The target is a YhcH/YjgK/YiaL family protein from Vibrio: MVVSSLNAMDRSKTLGQIIQHIINDGVDTYPNGLTEVSGSDVFVNRIRGQAKDVEDALVEVHDEYIDIHLVLSGKEKLGYSLRVNESEDELEKFVDDAKLSRHMSGEQFVILEQGNYCVFLPGEWHRPMLKALSDDHIVDKVVIKVRASLL

The starting design is a minibinder of 94 residues: MSPSEENIRALDREIRLVEEEMEKEKKKGRGGSARAALLAEQRSLLLRARELVKNRNKEAAAEARDLIQDFAQFAQSPSSPKYRRAMSLLRQLQ

The site has two main patches. In one, the target's L58 and L100 offer a hydrophobic surface near its charged D89, E92 and R102, met by the binder's second helix and the preceding loop. In the other, the target's L34, E36 and F43 meet the binder around P78 and Y83.

All structures and binding effects here come from prediction, not measurement. Each candidate is made from, and compared with, the template, meaning the best design so far.

Could R to S at position 35, with Q to E at position 73, weaken the interaction? Yes, it is predicted to. In the template, R35 forms a salt bridge with target E92, lies against target V95 and hydrogen-bonds to the backbone of target A98, while Q73 rests on target G33. The candidate cannot be placed reliably, and neither edit can be singled out.

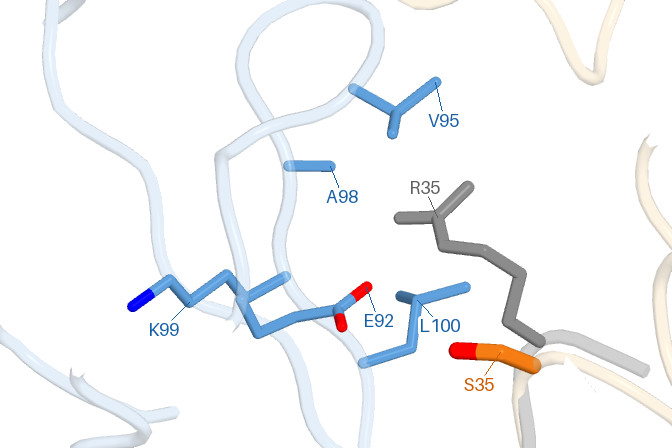
R to S at position 35, with the old side chain gray, the new one orange, and target residues including E92, V95 and A98 blue. Here and below, any dashes link polar atoms that lie close in one sampled model; some don't hold up in repeat predictions, and the text doesn't count them.

What happens when the binder carries Q to M at position 73 and S to T at position 80? Predicted binding deteriorates. Binder Q73, on the third helix, loses its amide, and loop residue S80, which grazes target D96, gains a methyl group. With no dependable model of this complex, contacts cannot explain the decline.

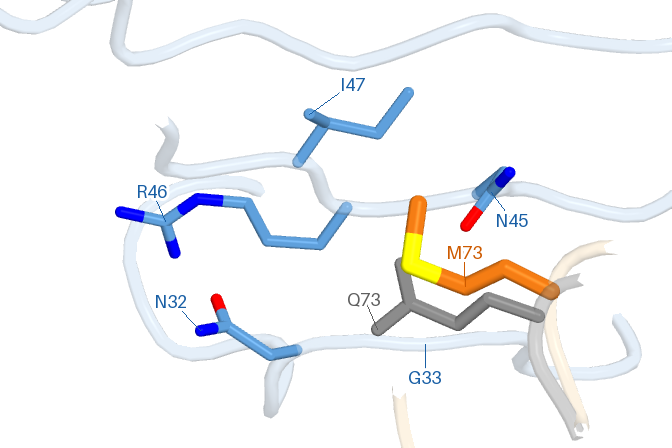
Q to M at position 73, near target G33 and I47.

Given R to Y at position 35 and P to D at position 78, would the binder hold more firmly? No, less firmly, by prediction, and its placement is uncertain. Tyrosine cannot supply arginine's positive charge, and aspartate brings a negative one where proline lies against target L34, F43 and acidic E36. Either could be costly.

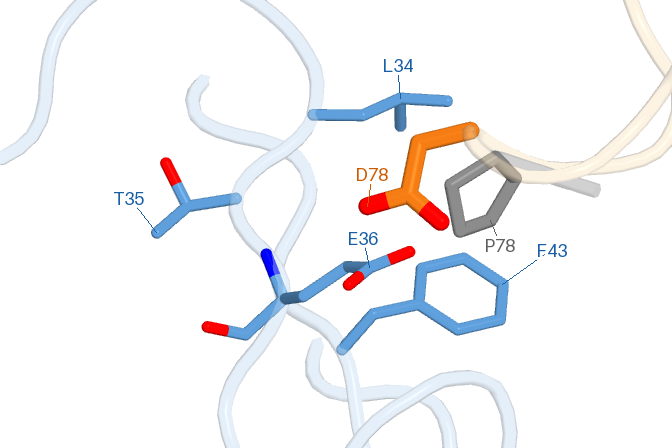
P to D at position 78, laid onto the template's pose beside target L34, E36 and F43.

Do S to W at position 33 and S to I at position 77 weaken or strengthen the grip? Neither: the modelled grip is essentially unchanged, so the template stays. Binder W33 leans on target R102, and I77 reaches target F43, Y65 and D96. However, binder positions 32 and 33 lose their backbone hydrogen bonds to R102, perhaps cancelling the extra packing.

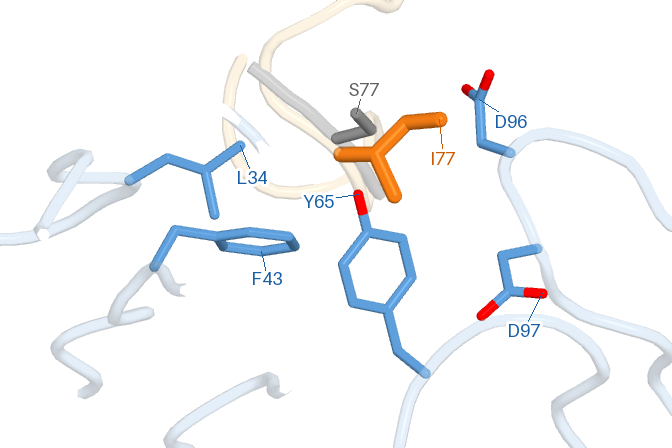
S to I at position 77, among target F43, Y65 and D96.

Could R to S at position 35 weaken the interaction by itself? Yes, weaker binding is expected, and no reliable arrangement emerges. This isolates the arginine on the second helix: serine is presumably too short to reach target E92, V95 and A98, and it cannot form a salt bridge.

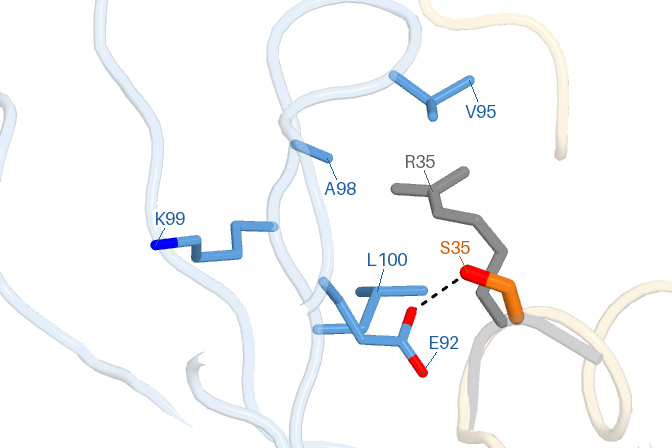
R to S at position 35, beside target E92, V95 and A98.

What happens with A to E at position 37 and A to I at position 75? Predicted binding improves greatly, and this becomes the template. Where A37 only brushes target R102, glutamate forms a salt bridge with it. Loop residue I75 just grazes target L34 and D96, while binder R30 gains contacts with target L91 and E92. The bridge to R102 is a plausible cause, though the edits come together.

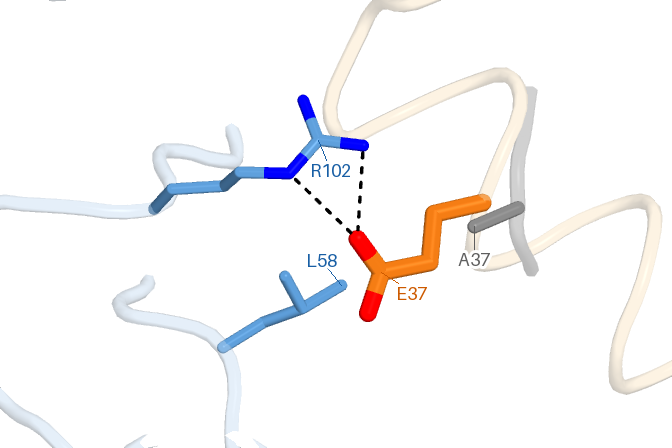
A to E at position 37, with target L58 and R102.

With S to T at position 77 and Y to M at position 83, would the binder hold more firmly? No, far less firmly in the model. Binder Y83, on the fourth helix, packs against target L34 and hydrogen-bonds to its backbone; methionine keeps no lasting contact, and T77 only skims the target. The binder shifts, breaking the salt bridges from R30 to target D89 and from R35 to target E92. Losing the ring may unseat it.

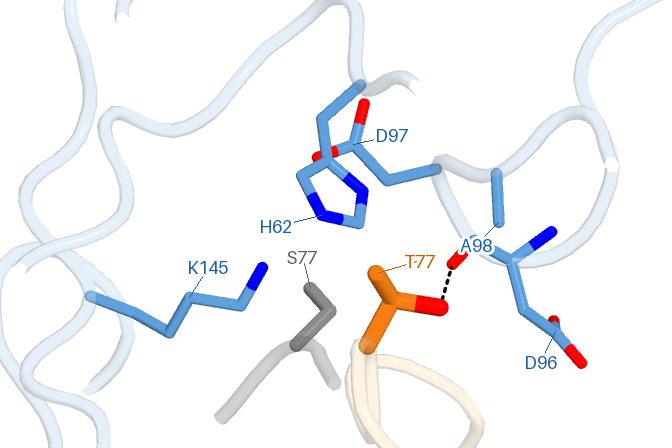
S to T at position 77, near target D96, D97 and K145, with the old binder laid onto the new pose.

Do Q to N at position 73 and I to A at position 75 weaken or strengthen the grip? They are predicted to weaken it. Both side chains shrink: asparagine loses glutamine's packing against target I47, and alanine scarcely meets target L34. Binder R30 also loses target L91 and E92. Since E37 is still present, I75 may have contributed to the earlier gain, although the edit at 73 clouds that inference.

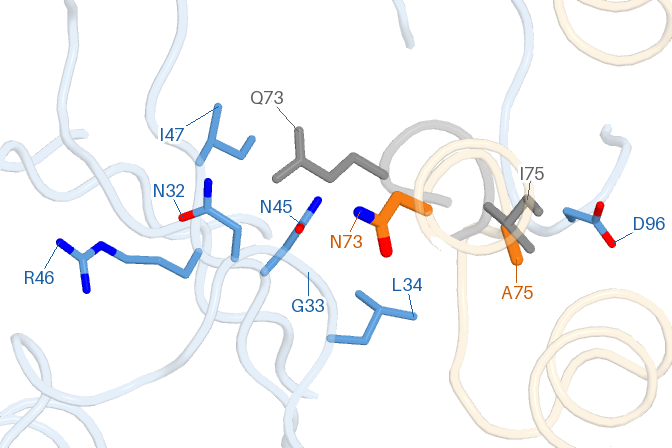
Q to N at position 73 and I to A at position 75, near target L34 and I47.

Could D to E at position 70, with Y to F at position 83, weaken the interaction? Unlikely; it is computed to strengthen, and both edits join the template. Neither acid at 70 holds steadily to the target. Phenylalanine gives up the hydrogen bond but nestles against target L34 and F43, while binder P78 trades target L34 for S40 and Y65. This hydrophobic patch seems to need the ring more than the hydroxyl.

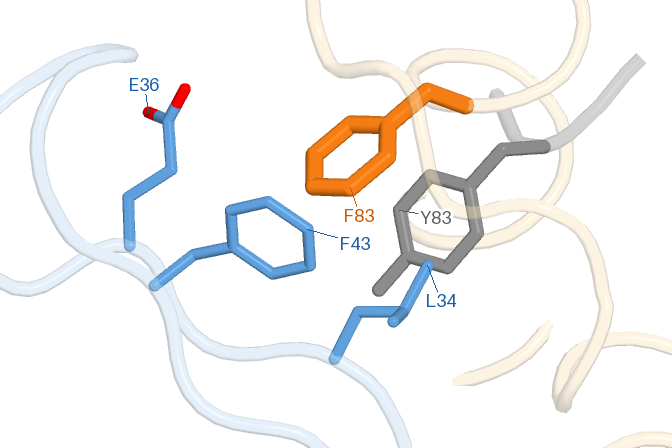
Y to F at position 83, with target L34, E36 and F43.

What follows from S to W at position 33 and K to N at position 82? Predicted binding deteriorates sharply, leaving no trustworthy pose. Asparagine cannot keep lysine's salt bridge to target D96, and tryptophan may disturb the loop bonded to target R102. Tryptophan's earlier neutral showing casts suspicion on position 82, but that involved another template and partner edit.

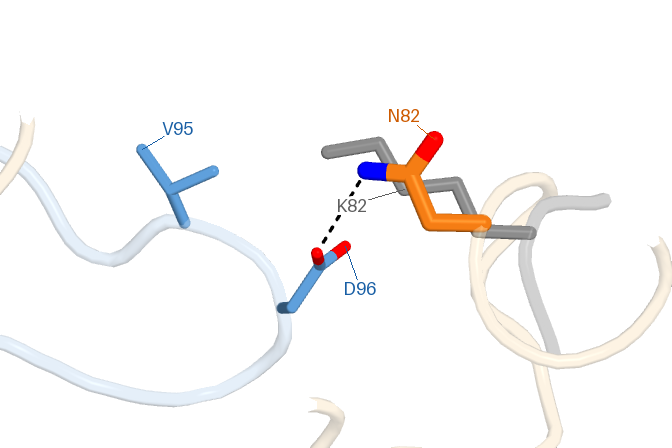
K to N at position 82, beside target V95 and D96.

Given L to W at position 38, would the binder hold more firmly? Yes, more firmly by prediction, and the edit enters the template. Leucine reaches only target L100, whereas the broad indole covers target L58, A98 and L100, probably filling this nonpolar surface better. Binder E41 gains a salt bridge with target K52, although K82 loses its bridge to target D96.

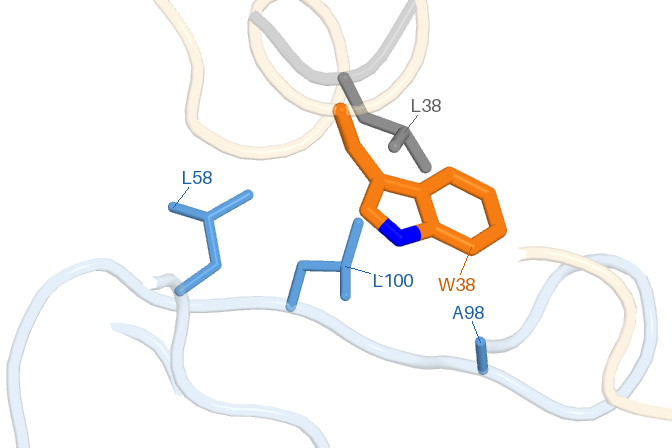
L to W at position 38, against target L58, A98 and L100.

Does Q to M at position 73, alone, weaken or strengthen the grip? Neither; the computed grip stays level and the template keeps glutamine. Methionine preserves the packing against target I47 and adds target M129, to no evident benefit. That hints that T80 was the trouble in their earlier pairing, though the template has since changed.

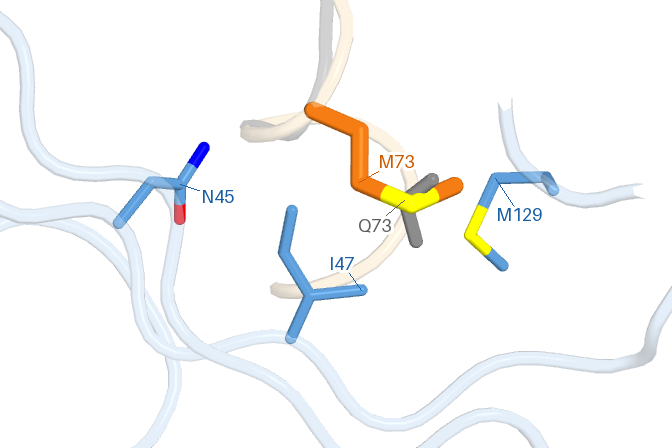
Q to M at position 73, with target I47 and M129.

Could Q to L at position 69, with Q to G at position 76, weaken the interaction? Yes, and the predicted loss is large. Leucine still meets target N32 but lacks glutamine's hydrogen bond to the backbone of target R48. Glycine makes a backbone hydrogen bond with target D96, yet surrenders Q76's packing against target H62 and D97 and its hydrogen bond to target K145. Either amide, or both, may matter.

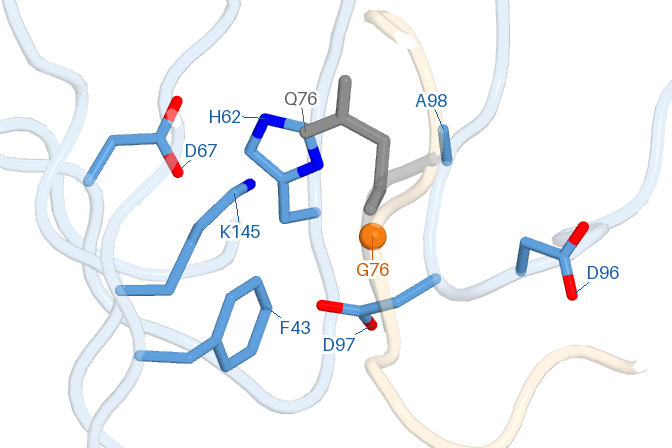
Q to G at position 76, among target H62, D96, D97 and K145.

What happens when the binder carries Q to Y at position 69 and R to Y at position 84? Modelled binding deteriorates. Binder Y69 stays against target N32 without the bond to target R48, and Y84 replaces a salt bridge to target E36 with a hydrogen bond and packing. The rings apparently fail to repay the lost polar interactions.

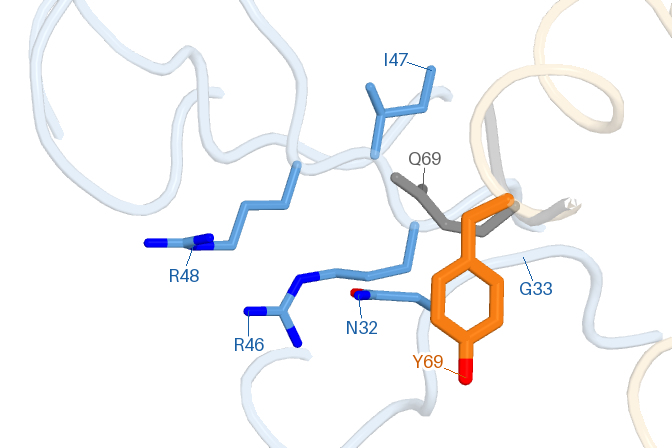
Q to Y at position 69, near target N32 and R48.

With R to N at position 35 and I to M at position 75, would the binder hold more firmly? No, a far looser hold is expected. Binder R35 bridges to target E92 and hydrogen-bonds to the target backbone at K93 and A98; asparagine merely brushes target L100. Methionine also loses most of isoleucine's contact with target L34. The result fits a need for arginine, though both edits may contribute.

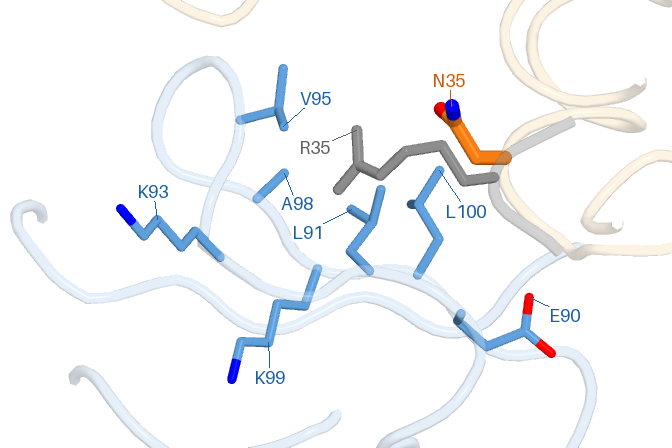
R to N at position 35, near target K93, A98 and L100.

The best design therefore carries A to E at position 37, L to W at 38, D to E at 70, A to I at 75 and Y to F at 83. It has a confidently modelled interface and is predicted to bind far better than the start: MSPSEENIRALDREIRLVEEEMEKEKKKGRGGSARAEWLAEQRSLLLRARELVKNRNKEAAAEARDLIQEFAQFIQSPSSPKFRRAMSLLRQLQ

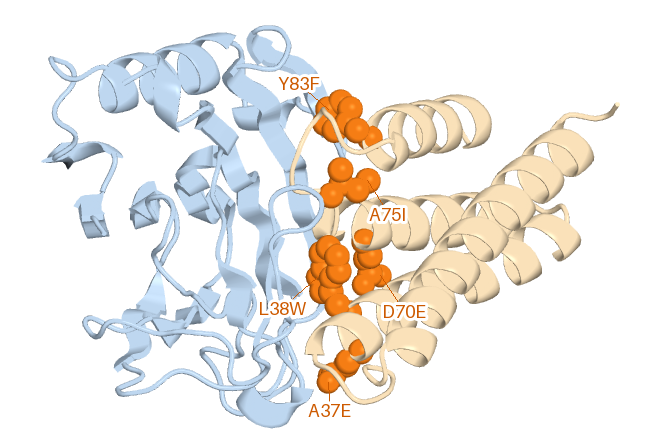
The final complex, with the target pale blue, the binder pale orange and side chains that differ from the start as orange spheres.

So what does this target want? At the first patch, the predictions favor arginine at binder position 35 for target E92 and the nearby backbone, a large aromatic at 38 over target L58 and L100, and probably an acid at 37 facing target R102. At the second, where most evidence comes from paired edits, they favor binder F83, I75 and P78 around target L34 and F43, hydrogen-bonding glutamines at 69 and 76, and arginine at 84 opposite target E36. Binder position 73 accepts glutamine or methionine against target I47. The predictions discourage shortening R35 and, less certainly, removing the ring at 83, placing an acid at 78, or trading well-placed polar contacts for bulk.